# Side-chain changes in a minibinder against SETD4

Target, SETD4 from Symbiodiniaceae (possibly a single domain): MATAAVQVQADDHLQLAPDEVRSYLDDAGFASVYLKGTEYGMPVMFLQAADAEITDQALNTALASMGAVLREKVDFALCYDLRDLRTPSMHNSSTIIKWMNDDEMSPLLSQHALVTCVMVQNSFAGMAVSGCTYVIQKLCSAAKPMAVVYTEEERDNFLREAIKQVKARRAQDATGEIKE

Starting binder, 75 residues: SDEELEQRALAVLAEAYREAVEKYGKDPEEAARAVLEPYVAFLAGFYDDPEEEFEALVEEYKRKVREKVEELRRQ

Here is the predicted structure of the unmutated complex.
């Protein structure tokens, strides 16, 4: 006798108290991936980059870890903290675009990754990273709130406001869908 | 292909440029530079001295974005 999966609020089986962290990748060389609870009613998935070589294996592992977050099927805001990231290669960029357009990942990204914040250094290197990231995101996703910031204060201010706006819009859309 | 990816990137940048000028009333030269600088900084990274190549690449991509805007308007 199969129990039907109950379609409930996106975070029912994954509940994080504010500032509680669930790690999906602790030791991947250039990146770690974790989900962190907030007071805003939506957790934030962090990809935290380190100043390390971006090998194919490490990149694919980081993308698979993001996929594991997406398969939780909870709504979240994305924060790419790329302040320490080495400049990605064209091969790295192509790998990321292919992953974002994957038949499984693309719908999950569209449905559950509702806000994107990118942190870069305020430097020439950071500008380069932001330019690559901007184009990749625009090629692969619908219009969603996105910001490029330099500091954790800017990040937190943006995330708080963007999550509030997205939740308000989704509440309005749910009411509108009932209207005939 | 690399050419197809570049054309898609130019379309992204062209749309950002058009929005800055047409929707937000930005000065066309300032808008073109602001839209292009991050992407051109990325492209410059494939040269031996990225900061040396940056200004020439900005000027090249200003022309490419303007051409892409005109191409998209004819469609």
């Amino acid at each position: 006798m199969a129990t039907a999966a109950v379609q409930v609020q996106a975070d029912d089986h994954l509940q994080l108290a504010p500032d509680e962290v669930r790690s999906y990748l602790d030791d991947a060389g250039f990146a770690s991936v974790y989900l962190k609870g907030t007071e805003y009613g939506m957790p934030v998935m962090f990809l935290q980059a380190a100043d390390a070589e971006i090998t194919d294996q490490a990149l694919n592992t980081a993308l698979a870890s993001m996929g594991a977050v997406l398969r939780e099927k909870v709504d979240f805001a994305l924060c790419y903290d790329l302040r320490d990231l080495r400049t990605p290669s064209m091969h790295n960029s192509s790998t990321i675009i292919k992953w974002m357009n994957d038949d499984e990942m693309s719908p999950l990204l569209s449905q559950h990754a509702l806000v994107t914040c990118v942190m870069v250094q305020n430097s020439f290197a950071g500008m380069a990273v932001s330019g690559c990231t901007y184009v990749i995101q625009k090629l692969c996703s619908a219009a969603k709130p996105m910001a490029v910031v330099y500091t954790e204060e800017e990040r937190d201010n943006f995330l708080r406001e963007a999550i509030k706006q997205v939740k308000a819009r989704r509440a309005q859309d749910a009411t509108g869908e009932i209207k005939e | 292909s690399d050419e197809e990816l570049e054309q898609r990137a130019l379309a992204v940048l062209a749309e950002a440029y058009r929005e800055a000028v047409e929707k937000y009333g930005k000065d066309p030269e300032e808008a073109a530079r602001a839209v292009l600088e991050p992407y051109v900084a990325f492209l410059a990274g494939f040269y031996d001295d990225p900061e040396e190549e940056f200004e020439a690449l900005v000027e090249e991509y200003k022309r490419k974005v303007r051409e892409k805007v005109e191409e998209l308007r004819r469609q």

The site is a largely helical, hydrophobic surface. It takes in the target's T87–S89 loop, the helical residues that follow from M90 to I97, and a helical stretch from F124 to L139. At the start, the binder's first helix sets R8 and V12 against the L139 end. Its second helix contributes P38, Y39, A41, F42 and F46, and its third brings P50, E51 and F54 to the target's F124.

All structures and binding effects here come from prediction, with nothing measured at the bench. Each trial alters the incumbent, the best design so far, and is compared with it. Changed positions always belong to the binder.

## Trial 1: F46V

F46, on the second helix, rests against the target's M90. Bottom line on F46V: improved predicted binding, and the variant becomes the incumbent.

The smaller valine keeps no consistent contact with the target. The contacts do not explain why giving up the ring helps here.

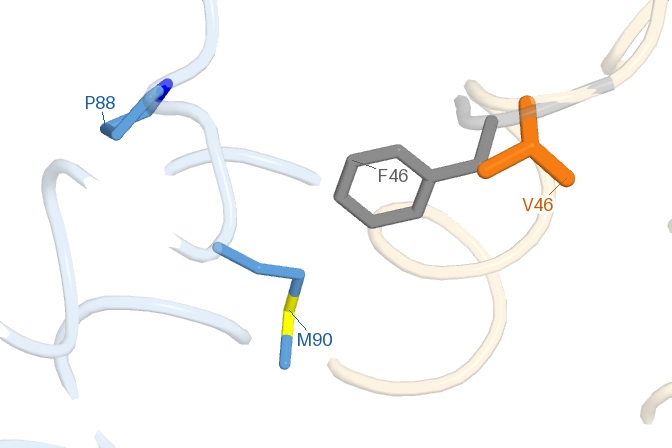
F46V near target P88 and M90, with the old side chain gray, the new one orange and target residues blue. Dashes in these pictures mark polar contacts in a single prediction; a bond that most other predictions lack is treated as absent in the text.

## Trial 2: V12D

V12, on the first helix, lies against the target's K138 and L139. Today's look at V12D gives a predicted call of greatly reduced binding, so V12 stays.

The variant finds no reliable placement on the target. Aspartate might pair with K138, but it probably pays heavily for bringing a charge against the hydrophobic L139. It is also a weak helix former.

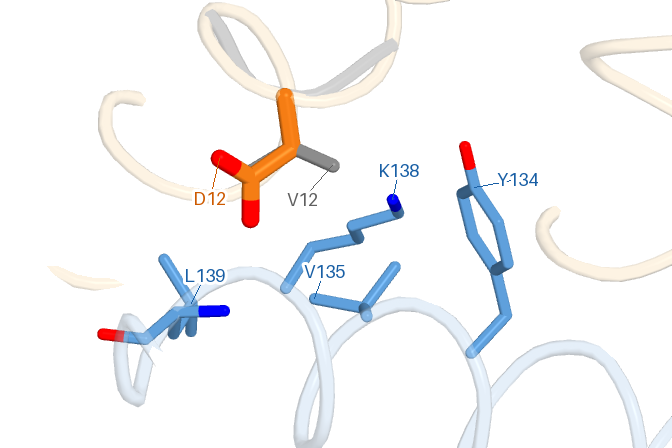
V12D laid onto the earlier design's pose, with target Y134, V135, K138 and L139.

## Trial 3: P38E and D49I

P38, on the second helix, contacts the target's M127, while D49 sits in a loop with no lasting target contact. Here is the call for the pair: predicted binding is sharply down. Neither change is kept.

The modelled complex is too uncertain to read. Glutamate may suit the methionine surface poorly, or isoleucine may upset the loop, but the trial cannot separate these possibilities.

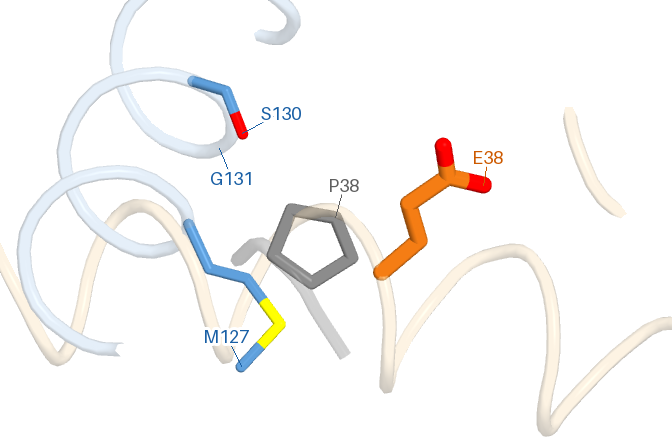
P38E laid onto the earlier design's pose, with target M127, S130 and G131.

## Trial 4: A41Y

A41, on the second helix, nestles among the target's F124, M127 and A128. It seems that A41Y, placed in the incumbent, is highly unfavorable to predicted binding, and it is dropped.

No dependable binding arrangement emerges. The likely reason is that a space fitted to alanine's methyl group cannot take a tyrosine ring without pushing the helices apart.

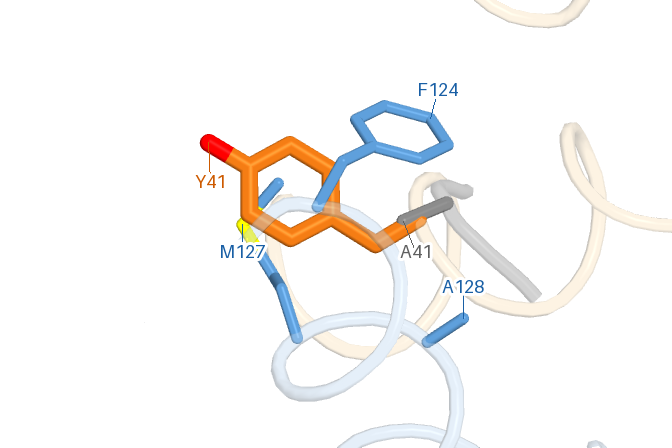
A41Y laid onto the earlier design's pose, with target F124, M127 and A128.

## Trial 5: A9L

A9, on the first helix, only grazes the target's V135. Bottom line on A9L: much poorer predicted binding. Alanine stays.

The prediction cannot place this variant with confidence. Leucine matches valine chemically, so size is the more plausible problem. A light contact need not mean spare room.

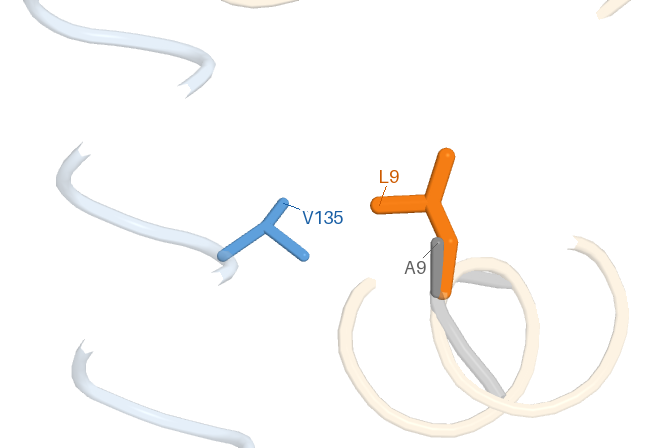
A9L laid onto the earlier design's pose, with target V135.

## Trial 6: A41P

This change returns to A41 and its contacts with the target's F124, M127 and A128. Looking at A41P today, the predicted call is a large loss of binding, and the incumbent stands.

Again there is no trustworthy complex. Proline lacks the amide hydrogen for helical hydrogen bonding and may distort the helix where it meets the target. Together with the tyrosine result, this suggests a need for something both small and comfortable in a helix.

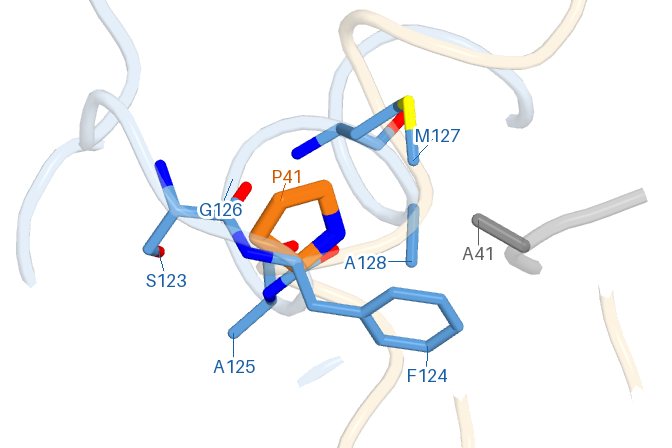
A41P laid onto the earlier design's pose, with target residues S123 through A128.

## Trial 7: E51D

E51, on the third helix, leans on the target's F124. Here is the call for E51D: computed binding is far down, so glutamate remains.

The variant's position on the target is unresolved. Charge is unchanged, which points toward the lost methylene or aspartate's lower helix propensity. The contact alone hardly accounts for so large an effect.

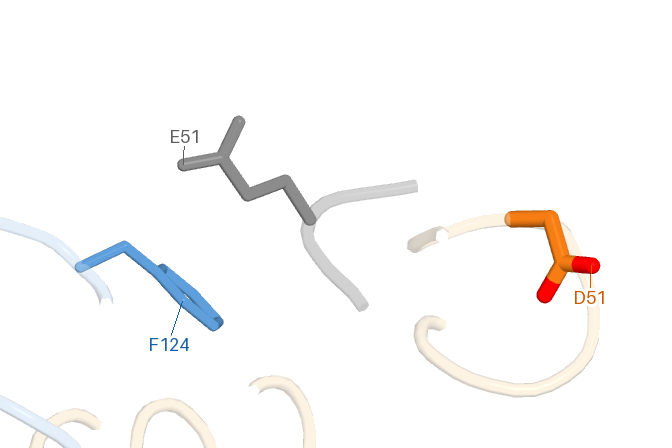
E51D laid onto the earlier design's pose, with target F124.

## Trial 8: F42W

F42, on the second helix, spans the target's T87, M90, A128 and C132. It seems that F42W is favorable to predicted binding, and this variant takes over as incumbent.

Tryptophan keeps M90, A128 and C132, trades T87 for S93, and hydrogen-bonds to the backbone of the target's P88. The indole probably fills the site better while supplying an NH donor that phenylalanine lacks. Elsewhere, binder D2 gains contact with M90 and binder A9 with V135, while binder E51 loses F124 and binder F54 loses M127.

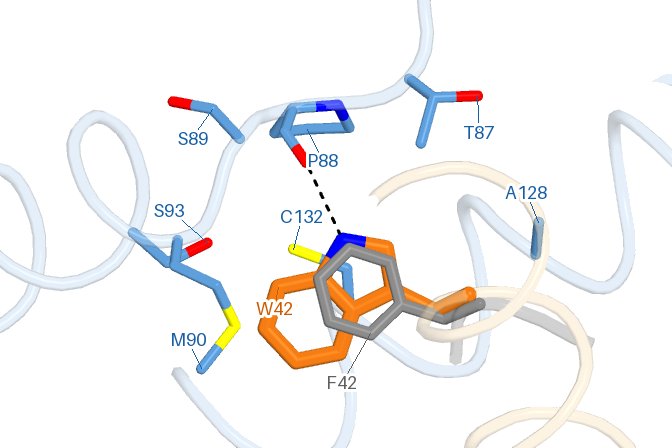
F42W with target T87, P88, S89, M90, S93, A128 and C132.

## Trial 9: V46L

V46 brushes the target's T87 through M90. Bottom line on V46L: far poorer predicted binding, and it is not carried forward.

The binder shifts, and L46 ends up against the target's L139, across the site. Binder A9 loses V135 and binder V12 loses Y134. Leucine's shape may fit poorly beside the target loop, although the contacts do not show what drives the move.

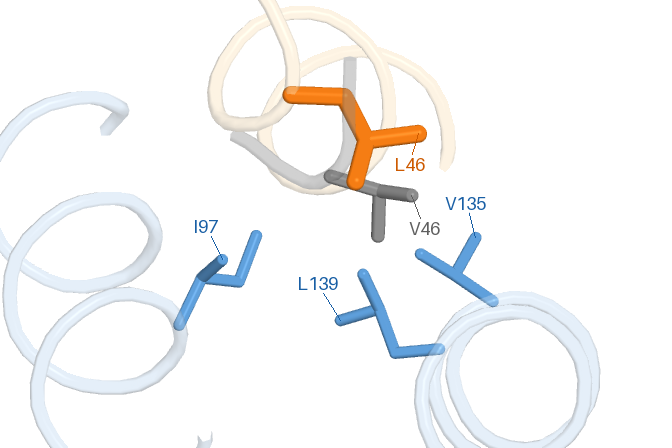
V46L with the old binder laid onto the new pose, showing target I97, V135 and L139.

## Trial 10: L43Q and V46F

On the second helix, L43 is in marginal contact with the target's M90, and V46 skims T87 through M90. Today's predicted call on the pair is enhanced binding. Both changes enter the incumbent.

Q43 remains barely in reach of M90, while the restored F46 settles against S89 and M90. That packing may help, but neither change is tested alone. Valine outperforms phenylalanine in trial 1, so the ring's value may depend on its new neighbors, W42 and Q43.

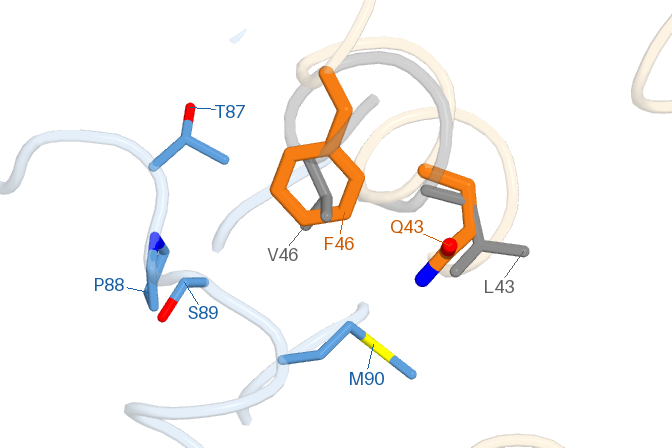
V46F and L43Q with target T87, P88, S89 and M90.

## Trial 11: A44L

A44, on the second helix, has only slight contact with the target's F124. Here is the call for A44L: predicted binding is steeply down. The incumbent holds.

Leucine makes no stable target contact. Binder W42 picks up V135, but binder F46 loses M90. The extra bulk may disturb how the second helix sits, with nothing gained at position 44 itself.

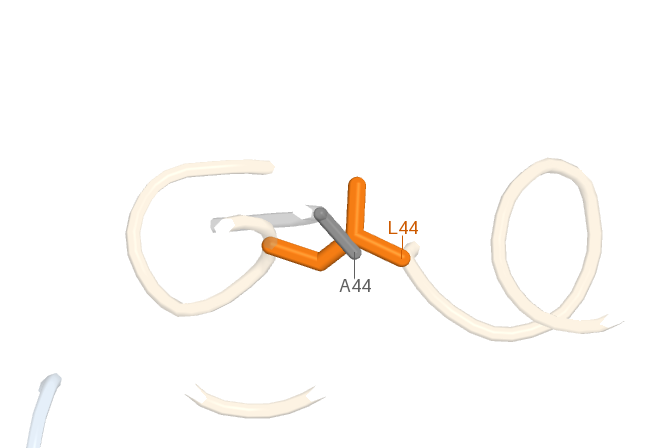
A44L with the old binder laid onto the new pose, where no target residue is close enough to draw.

## Trial 12: E37L

E37, on the second helix, just reaches the target's M127. It seems that E37L is about inconsequential for predicted binding, so the incumbent keeps E37.

Leucine's contact with M127 is equally faint, although binder F46 adds T87. This position probably lies too near the rim for a hydrophobic side chain to bury much surface.

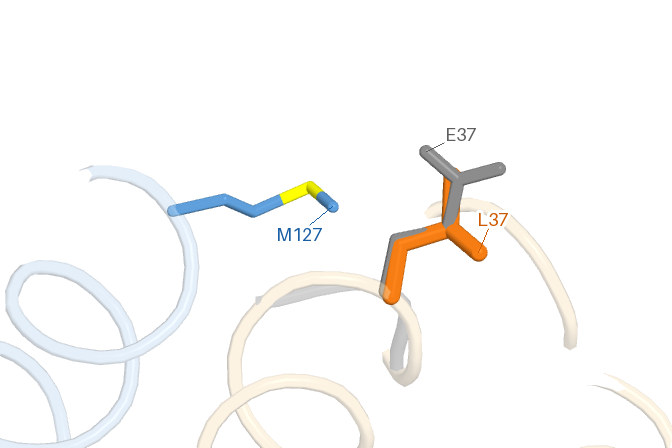
E37L with target M127.

## Trial 13: W42V

W42 hydrogen-bonds to the target's P88 backbone and sits against M90, S93, A128 and C132. Bottom line on W42V: much weaker predicted binding. Tryptophan stays.

The binder adopts a different pose, with V42 touching C132 and V135. Valine has neither the donor nor the reach of the indole, so it probably cannot hold the original arrangement.

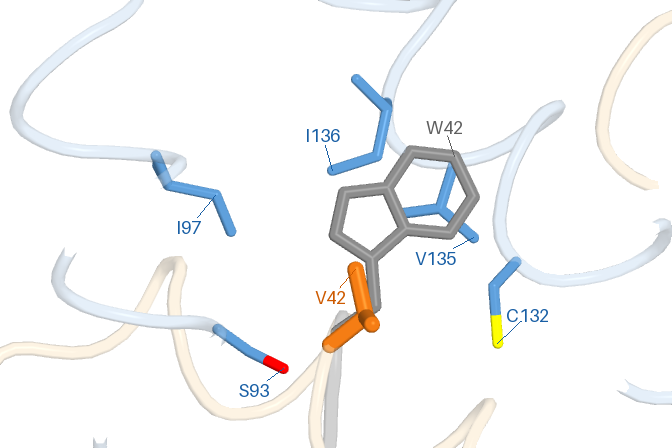
W42V with the old binder laid onto the new pose, showing target S93, I97, C132, V135 and I136.

## Trial 14: F46Y

F46 lies against the target's S89 and M90. Looking at F46Y today, the predicted call is essentially no effect on binding, and F46 is retained.

Tyrosine keeps those contacts and hydrogen-bonds to the backbone of the target's P88 and M90, while binder W42 gains V135. The new bonds may only repay the cost of taking water away from the hydroxyl and the backbone.

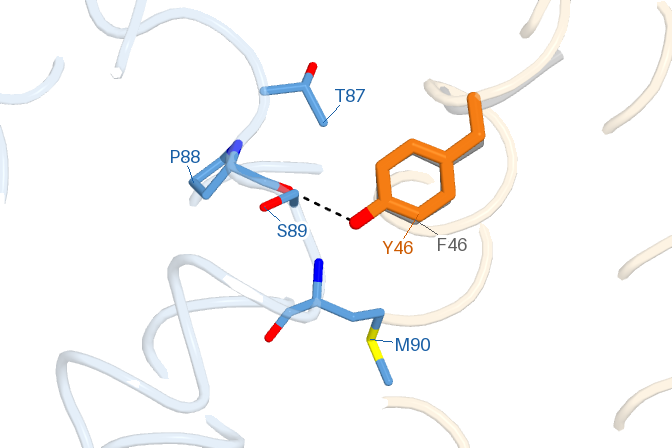
F46Y with target T87, P88, S89 and M90.

## Trial 15: D2K and W42H

D2, on the first helix, contacts the target's M90. W42 bonds to the P88 backbone and touches M90, S93, A128 and C132. Here is the call for the pair: modelled binding is far down, and both changes are dropped.

K2 only grazes M90. H42 retains A128 and C132 but loses the hydrogen bond, M90 and S93, and binder A9 loses V135. A ring too short to bridge the site would fit the other results at position 42, but the charge reversal at position 2 may also contribute.

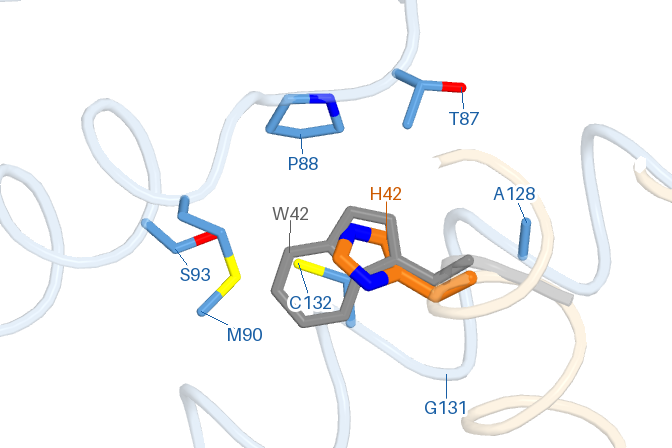
W42H with target T87, P88, M90, S93, A128, G131 and C132.

## The final design

The overall best is the trial 10 design: SDEELEQRALAVLAEAYREAVEKYGKDPEEAARAVLEPYVAWQAGFYDDPEEEFEALVEEYKRKVREKVEELRRQ

It differs from the start by F42W and L43Q, with position 46 back at phenylalanine. Its predicted binding is far better than the starting design's, and its interface is modelled with confidence.

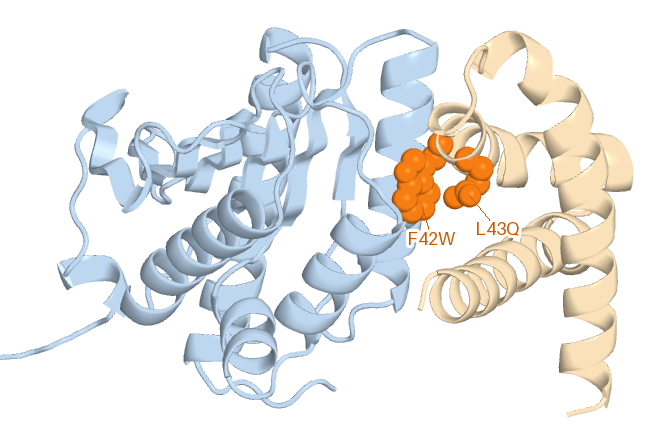
The final complex, with the target pale blue, the binder pale orange and side chains that differ from the start as orange spheres.

## What this target wants

The predictions favor tryptophan at binder position 42, bridging the target's M90, S93, A128 and C132 and bonding to the P88 backbone. With W42 and Q43 present, phenylalanine and tyrosine serve about equally at position 46, against the target's S89 and M90.

Around this center, they favor alanine at binder positions 9, 41 and 44, hydrophobic V12 against the target's Y134, K138 and L139, and glutamate over aspartate at 51, beside F124. The remaining modelled contacts are not probed individually: binder D2 and L5 on M90, R8 on L139, Y39 on V135, P38 and F54 on M127, and P50 and F54 on F124.

The predictions argue against bulk at the three alanines, proline at 41, aspartate at 12, a small side chain at 42 and leucine at 46. Extra hydrophobicity at position 37, or extra hydrogen bonds at 46, bring no clear computed gain.